# Replacements in a minibinder against a four-helix bundle protein

The target was a four-helix bundle protein, possibly a single domain of a longer chain. Its site was a mainly helical surface with adjoining loops, where hydrophobic side chains lay among polar and charged ones.

Target sequence: MNKPITKFSNKRKYDLEERTARFAENVIGLVKQIPVNPVNKRIIEQLVGSAGSLGANYCEANEAESKKDFIHKIGICKKETKEAKHWLRLLKVSDHEYELGVEPLSEEAQELLLIFSSINQSAKRKSIENYYLKNSLKIES

The starting design was a 72-residue minibinder: DDEEEDEEFLADVLEDPRQGMKERKRRRVAIMRAQGASDEEILEFIERLQRKLDELLELLDVNLRAFFERRQ

Predicted starting complex, target first:
Amino acid sequence: MNKPITKFSNKRKYDLEERTARFAENVIGLVKQIPVNPVNKRIIEQLVGSAGSLGANYCEANEAESKKDFIHKIGICKKETKEAKHWLRLLKVSDHEYELGVEPLSEEAQELLLIFSSINQSAKRKSIENYYLKNSLKIES
Amino acid sequence: DDEEEDEEFLADVLEDPRQGMKERKRRRVAIMRAQGASDEEILEFIERLQRKLDELLELLDVNLRAFFERRQ
Repeated sequence: MNKPITKFSNKRKYDLEERTARFAENVIGLVKQIPVNPVNKRIIEQLVGSAGSLGANYCEANEAESKKDFIHKIGICKKETKEAKHWLRLLKVSDHEYELGVEPLSEEAQELLLIFSSINQSAKRKSIENYYLKNSLKIES
Repeated sequence: DDEEEDEEFLADVLEDPRQGMKERKRRRVAIMRAQGASDEEILEFIERLQRKLDELLELLDVNLRAFFERRQ
């Protein structure tokens, strides 16, 4: 029997909910290794918060009742991802000896940002087109 | 009707990374050439970038289709 390996083995690879959860887990795993000090305390707190929030908001988006609600939750995911990127950038500076651990997370945050931006930008373009169509019909009527 | 709208939206979402990839590739390859990168190094970069794009497009496709199917 042909085993549906691509279905089972790819479930986590192409599961965005799992991917955002894994990102937060990897952030937690990294920052637990870093001794907290007055310089990095807020950076670490904010990074963990934004990484956790982006996954939580994606879970909420998956439960959305409408496309409009889904798009709004994706917008929140996008903002939290941008914030996580910012804190990761600062963490490279505050804790430079952990840079090799930070860099893969920065790259993952950039990829997640591209994902959420693609969804959000497409929704914005459609909304703008509908607005101009409405205004055109309004002017003619 | 909703299925056509969903397919149109998905197609638009997938097009954004393709367009962004073209510009990123152009800019990075230009920088790599200016820094003296070999043709082989540039090809490896292009292939790596293409693999990342393909994975991202599949991720988007899988997850957006799952969302649309749950709503039906």

All structures here were computed, so every effect on binding is a prediction rather than a measurement. Each variant was built on the running best and compared with it.

## Asparagine 63 to serine, phenylalanine 67 to tryptophan

Predicted affinity decreased sharply. In the starting design's second helix, Asn63 had hydrogen-bonded to the backbone of target Tyr14 and Leu16, while Phe67 lay against target Phe70. Serine may have been too short to reach that backbone, but the variant had no reliable pose, and the replacements could not be judged separately.

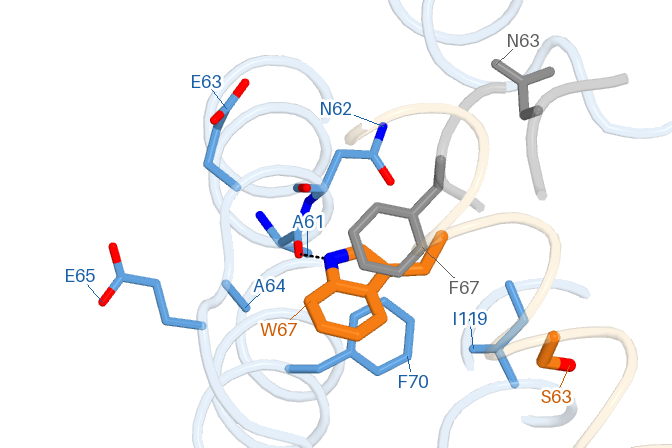
Binder positions 63 (to serine) and 67 (to tryptophan) near Asn62 and Phe70, with old side chains gray, new ones orange and target residues blue. These views use one predicted model apiece and draw its polar contacts as dashes; the discussion ignores those that don't recur across predictions.

## Aspartate 12 to tryptophan, asparagine 63 to tyrosine

By the model, this variant was far less likely to bind. Asp12, in the binder's first helix, had made a backbone hydrogen bond with target Ser122. Both replacements put large rings at small polar positions, perhaps crowding the interface, although no dependable pose emerged to show this.

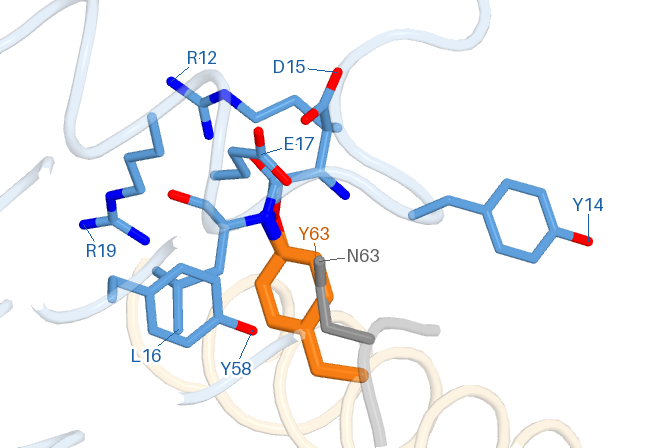
Asparagine 63 to tyrosine, with target Tyr14, Asp15 and Leu16.

## Arginine 24 to leucine, asparagine 63 to serine, arginine 71 to asparagine

A large decrease in predicted affinity followed, and the binder's placement became uncertain. Neither arginine had touched the target consistently. Suspicion therefore fell on Asn63, whose amide can both donate and accept hydrogen bonds, as suits an exposed stretch of backbone.

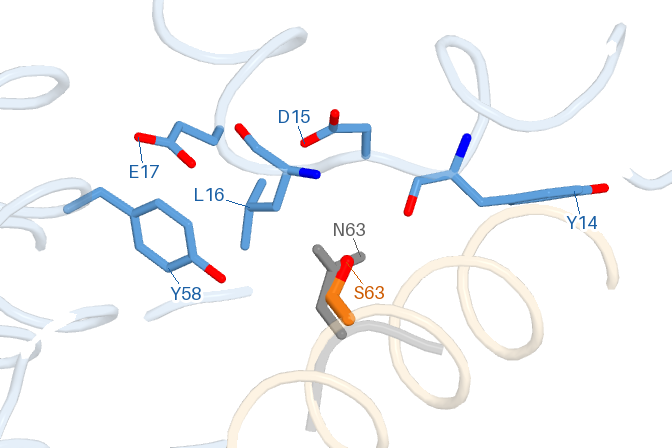
Asparagine 63 to serine, overlaid on the earlier pose beside target Tyr14 and Leu16.

## Aspartate 16 to serine, glutamate 55 to valine

Predicted affinity increased, and this variant became the running best. Binder Asp16 had rested on target Ser118 and formed a salt bridge with Arg125, while binder Glu55 had paired with target Lys13. Serine and valine only grazed the target, so the contacts did not explain the gain. Exposed salt bridges often contribute little, because water competes for both charges.

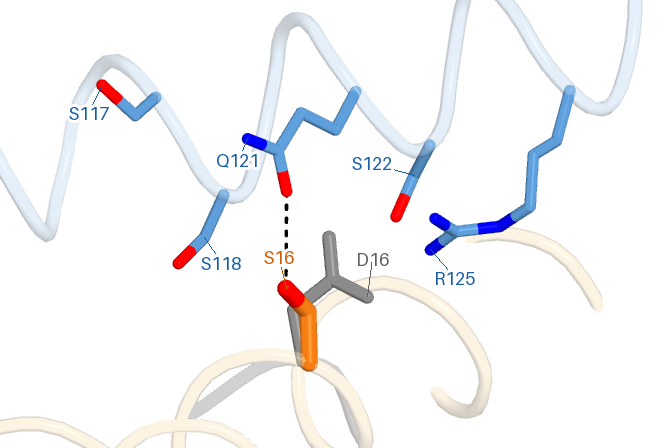
Aspartate 16 to serine, with target Ser118, Gln121 and Arg125.

## Leucine 56 to methionine, arginine 71 to asparagine

This pair was more likely to bind, by the model, and was carried forward. Leu56, in the second helix, had touched target Leu114 and Ile115. The longer, flexible methionine kept those contacts and also reached target Glu111, possibly filling the space better. Asn71 only brushed the target around Ala64, losing the arginine's hydrogen bonds to the backbone of Glu63 and Ala64.

Elsewhere, binder Ser16 and Pro17 settled against target Ser118 and Leu114, respectively, and binder Phe68 left target Lys67. Neither replacement could be credited alone.

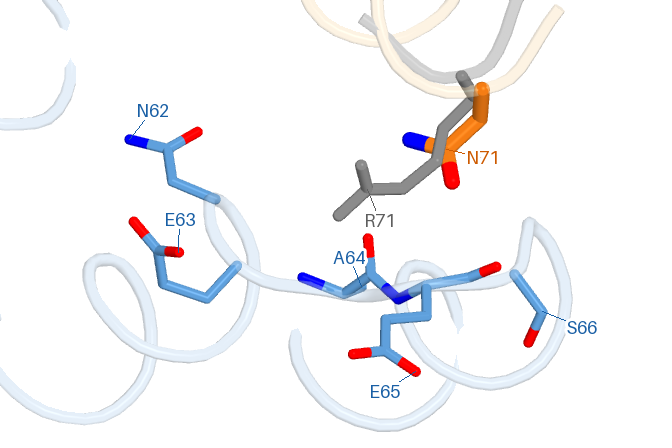
Arginine 71 to asparagine, beside target Glu63, Ala64 and Glu65.

## Phenylalanine 9 to tyrosine, asparagine 63 to alanine

The model rated this variant much less likely to bind and gave it no trustworthy pose. Binder Phe9 had covered target Ser122 and Ala123, where an added hydroxyl might not fit. Alanine at binder position 63 had no side-chain group to continue the hydrogen bonds to the target backbone.

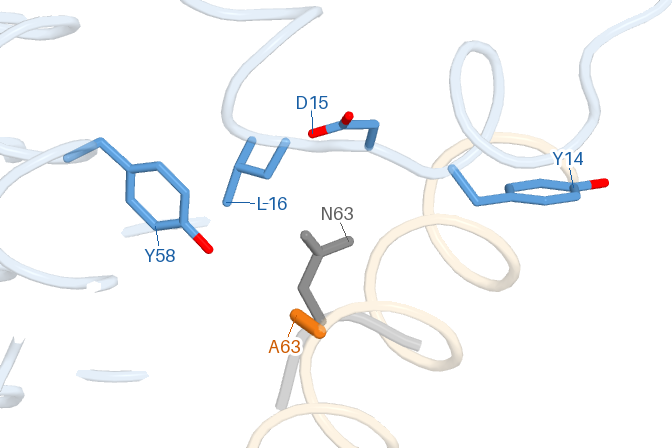
Asparagine 63 to alanine, overlaid on the earlier pose near target Tyr14 and Leu16.

## Aspartate 12 to threonine, glutamate 58 to tryptophan

Here predicted affinity decreased greatly. In the running best, Asp12 had a hydrogen bond to target Ser122 and a salt bridge to Arg125, and Glu58 lay against target Tyr14. Threonine removed the charge and tryptophan added bulk. Either could have mattered, and the pose was too uncertain to decide.

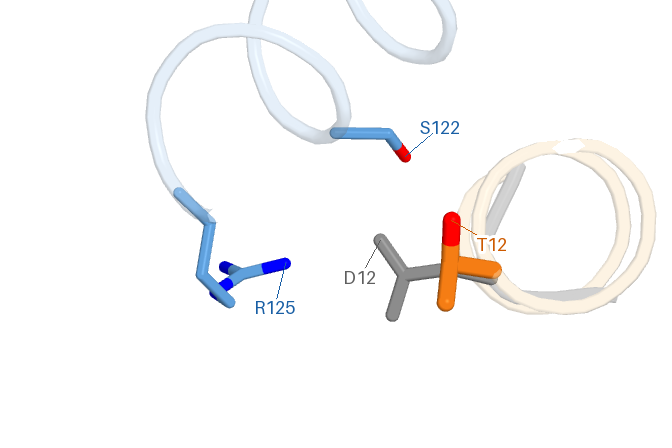
Aspartate 12 to threonine, with target Ser122 and Arg125.

## Valine 13 to tyrosine, methionine 56 to tyrosine, glutamine 72 to tryptophan

These replacements left the binder far less likely to bind, by the model. Its Val13 had fitted against target Ser118 and Ile119, and its Met56 against Glu111, Leu114 and Ile115. The terminal Gln72 had no lasting contact. Rigid rings may have held the helices off the target, but no reliable pose confirmed this.

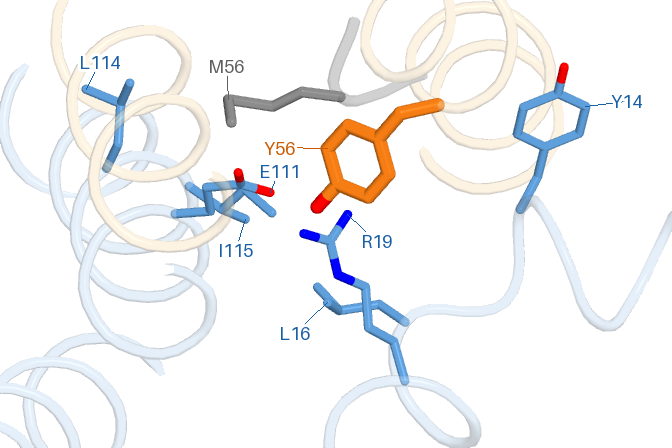
Methionine 56 to tyrosine, overlaid on the earlier pose among target Glu111, Leu114 and Ile115.

## Asparagine 63 to tyrosine, leucine 64 to valine

Predicted affinity decreased steeply, with no well-defined pose. Binder Leu64 had spanned target Phe70 and Ile119. Valine is shorter and less suited to helices, so it may have left a gap, while the neighbouring tyrosine could not copy the amide's bonding geometry.

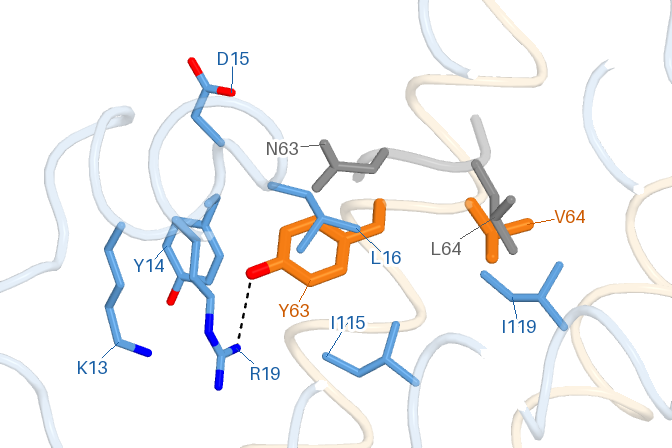
Asparagine 63 to tyrosine and leucine 64 to valine, near target Tyr14, Leu16 and Ile119.

## Aspartate 6 to leucine, glutamate 58 to arginine, leucine 60 to glutamate

The combination was much less likely to bind, by the model, and could not be placed with confidence. It removed the charge that paired binder Asp6 with target Lys67 and reversed the one beside target Tyr14. Binder Leu60 had covered target Ile115 and Ile119, where burying a carboxylate would plausibly be costly.

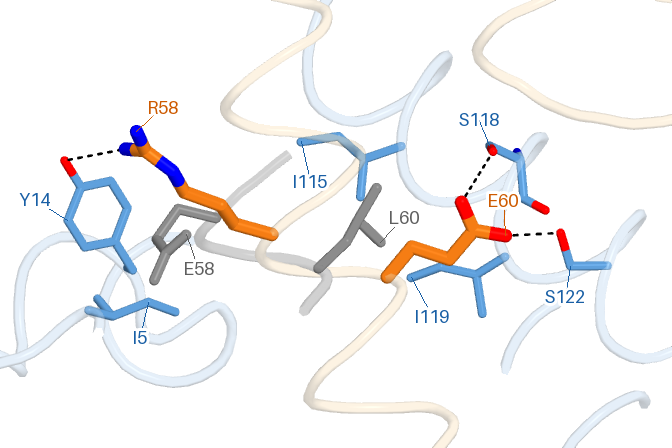
Leucine 60 to glutamate and glutamate 58 to arginine, with target Tyr14, Ile115 and Ile119.

## Leucine 64 to tryptophan, arginine 70 to tyrosine

A large decrease in predicted affinity accompanied this pair. Tryptophan may have overfilled the leucine's place against target Phe70 and Ile119, and tyrosine may have missed the hydrogen bonds that binder Arg70 made to target Asn62. With no dependable pose, both explanations remained tentative.

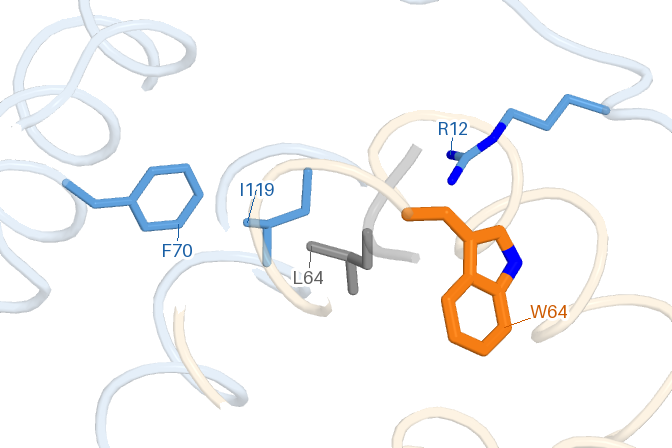
Leucine 64 to tryptophan, beside target Phe70 and Ile119.

## Glutamate 5 to alanine, aspartate 6 to glutamate

Predicted affinity was essentially unchanged, and the running best was kept. Near the binder's N-terminus, Glu5 and Asp6 had formed salt bridges with target Lys126 and Lys67, respectively. Ala5 hardly reached Lys126 and Glu6 made no persistent contact, suggesting that these peripheral charge pairs were dispensable.

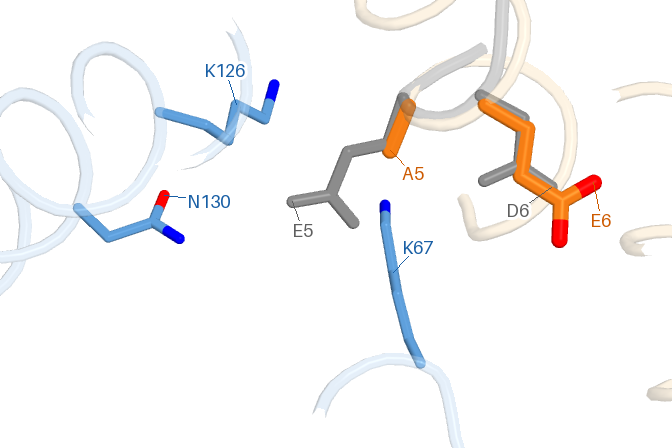
Glutamate 5 to alanine and aspartate 6 to glutamate, with target Lys67 and Lys126.

## Proline 17 to valine, leucine 59 to threonine, phenylalanine 67 to tryptophan

Together these increased predicted affinity, giving a new running best. Binder Trp67 kept the phenylalanine's contacts with target Lys67 and Phe70, extended to Asn62 and Ser66, and hydrogen-bonded to the backbone of Ala61. Its broad ring and indole NH suited this partly polar surface.

Binder Val17 retained target Leu114 but lost Ser118, and binder Thr59 retained target Tyr14 and Leu16 but lost Ile115. Tryptophan was thus the likeliest contributor, though untested alone. Its earlier poor showing with Ser63 may have reflected that partner.

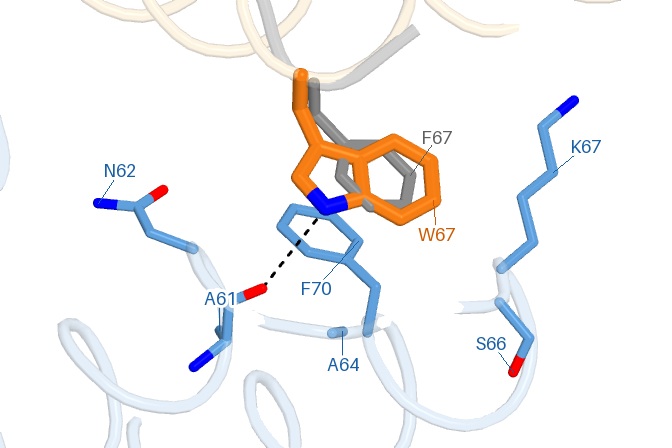
Phenylalanine 67 to tryptophan, among target Ala61, Asn62, Lys67 and Phe70.

## Glutamate 7 to leucine, leucine 60 to phenylalanine, arginine 70 to serine

By the model, binding became far less likely, and the pose was unresolved. Binder Glu7 had made no regular contact. Phenylalanine preserved the hydrophobic character of Leu60 but may have been the wrong shape for target Ile115 and Ile119. Serine was probably too short to keep the arginine's bond to the backbone of target Asn62.

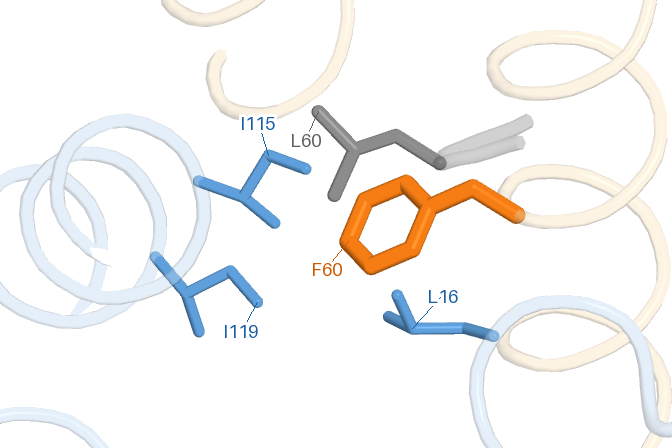
Leucine 60 to phenylalanine, with target Leu16, Ile115 and Ile119.

## Aspartate 12 to glutamate, valine 62 to isoleucine, asparagine 63 to histidine

Predicted affinity decreased markedly. Yet binder His63 kept the hydrogen bonds to the backbone of target Tyr14 and Leu16, Ile62 met Tyr14 more fully than valine had, and binder Arg24 gained a salt bridge to target Glu111.

Binder Glu12 still paired with target Arg125 but lost the hydrogen bond to Ser122, and the unchanged Trp67 lost target Ala61 and Asn62. The larger side chains may have shifted the binder, although the contacts only partly explained so large a decrease.

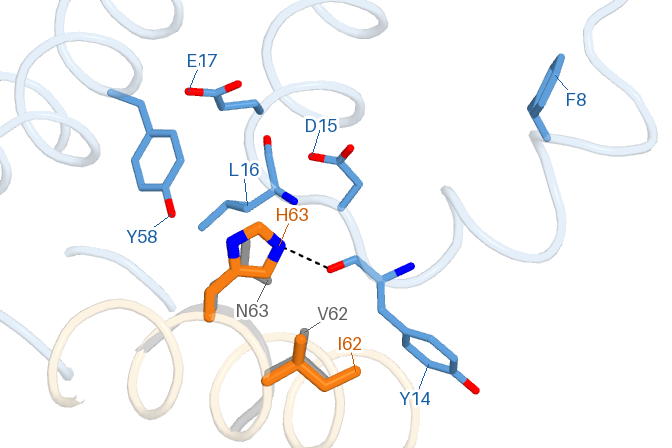
Asparagine 63 to histidine and valine 62 to isoleucine, near target Tyr14, Asp15 and Leu16.

## Glutamate 7 to alanine, arginine 24 to tyrosine, asparagine 63 to histidine

This variant was much less likely to bind, by the model. Binder position 7 stayed clear of the target, while Tyr24 added target Glu111 and Leu114 to the arginine's contact with Gln110. Binder His63 left the Tyr14 and Leu16 backbone for target Tyr58 and Asn62.

Binder Val17 and Met21 lost target Leu114, perhaps displaced by the tyrosine, and Ser16 lost its hydrogen bond to target Ser118. Both helices therefore seemed less well seated.

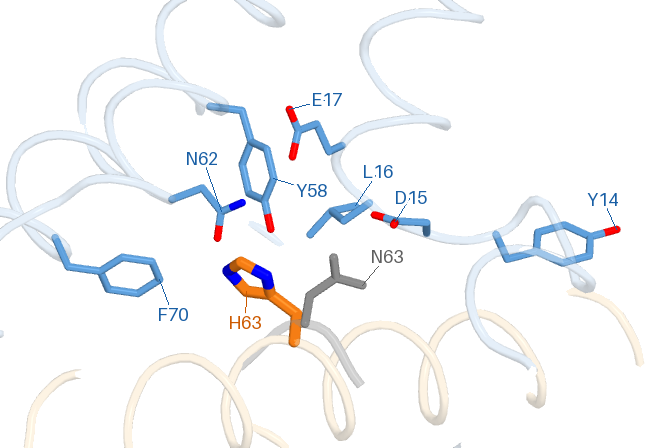
Asparagine 63 to histidine, with target Tyr14, Leu16, Tyr58 and Asn62.

## The overall best design

The best design carried Ser16, Val17, Val55, Met56, Thr59, Trp67 and Asn71. Its interface was modelled with confidence, and its predicted affinity had increased greatly over the start.

Final sequence: DDEEEDEEFLADVLESVRQGMKERKRRRVAIMRAQGASDEEILEFIERLQRKLDVMLETLDVNLRAWFERNQ

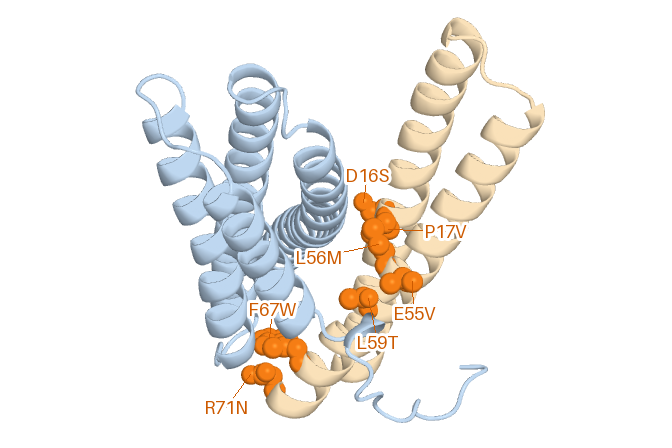
The final complex, with the target pale blue, the binder pale orange and the replaced side chains as orange spheres.

## What this target wants from a binder

The predictions favored aliphatic side chains over the target's Leu114, Ile115, Ile119 and Phe70, supplied by binder Val13, Val17, Met56, Leu60 and Leu64. Around these, they favored Asn63 against the backbone of target Tyr14 and Leu16, Trp67 beside Ala61 and Phe70, and Arg70 reaching Asn62. On the first helix, Phe9 and Asp12 met target Ser122, with small, polar Ser16 bonding to Ser118 and Gln121.

The predictions argued against replacing binder Asn63 or Asp12, adding rings at positions 13, 56, 60 or 64, charging position 60, or shortening position 64. The salt bridges from binder positions 5, 6, 16 and 55 appeared expendable. Because replacements always came in combination, each of these preferences remained an inference.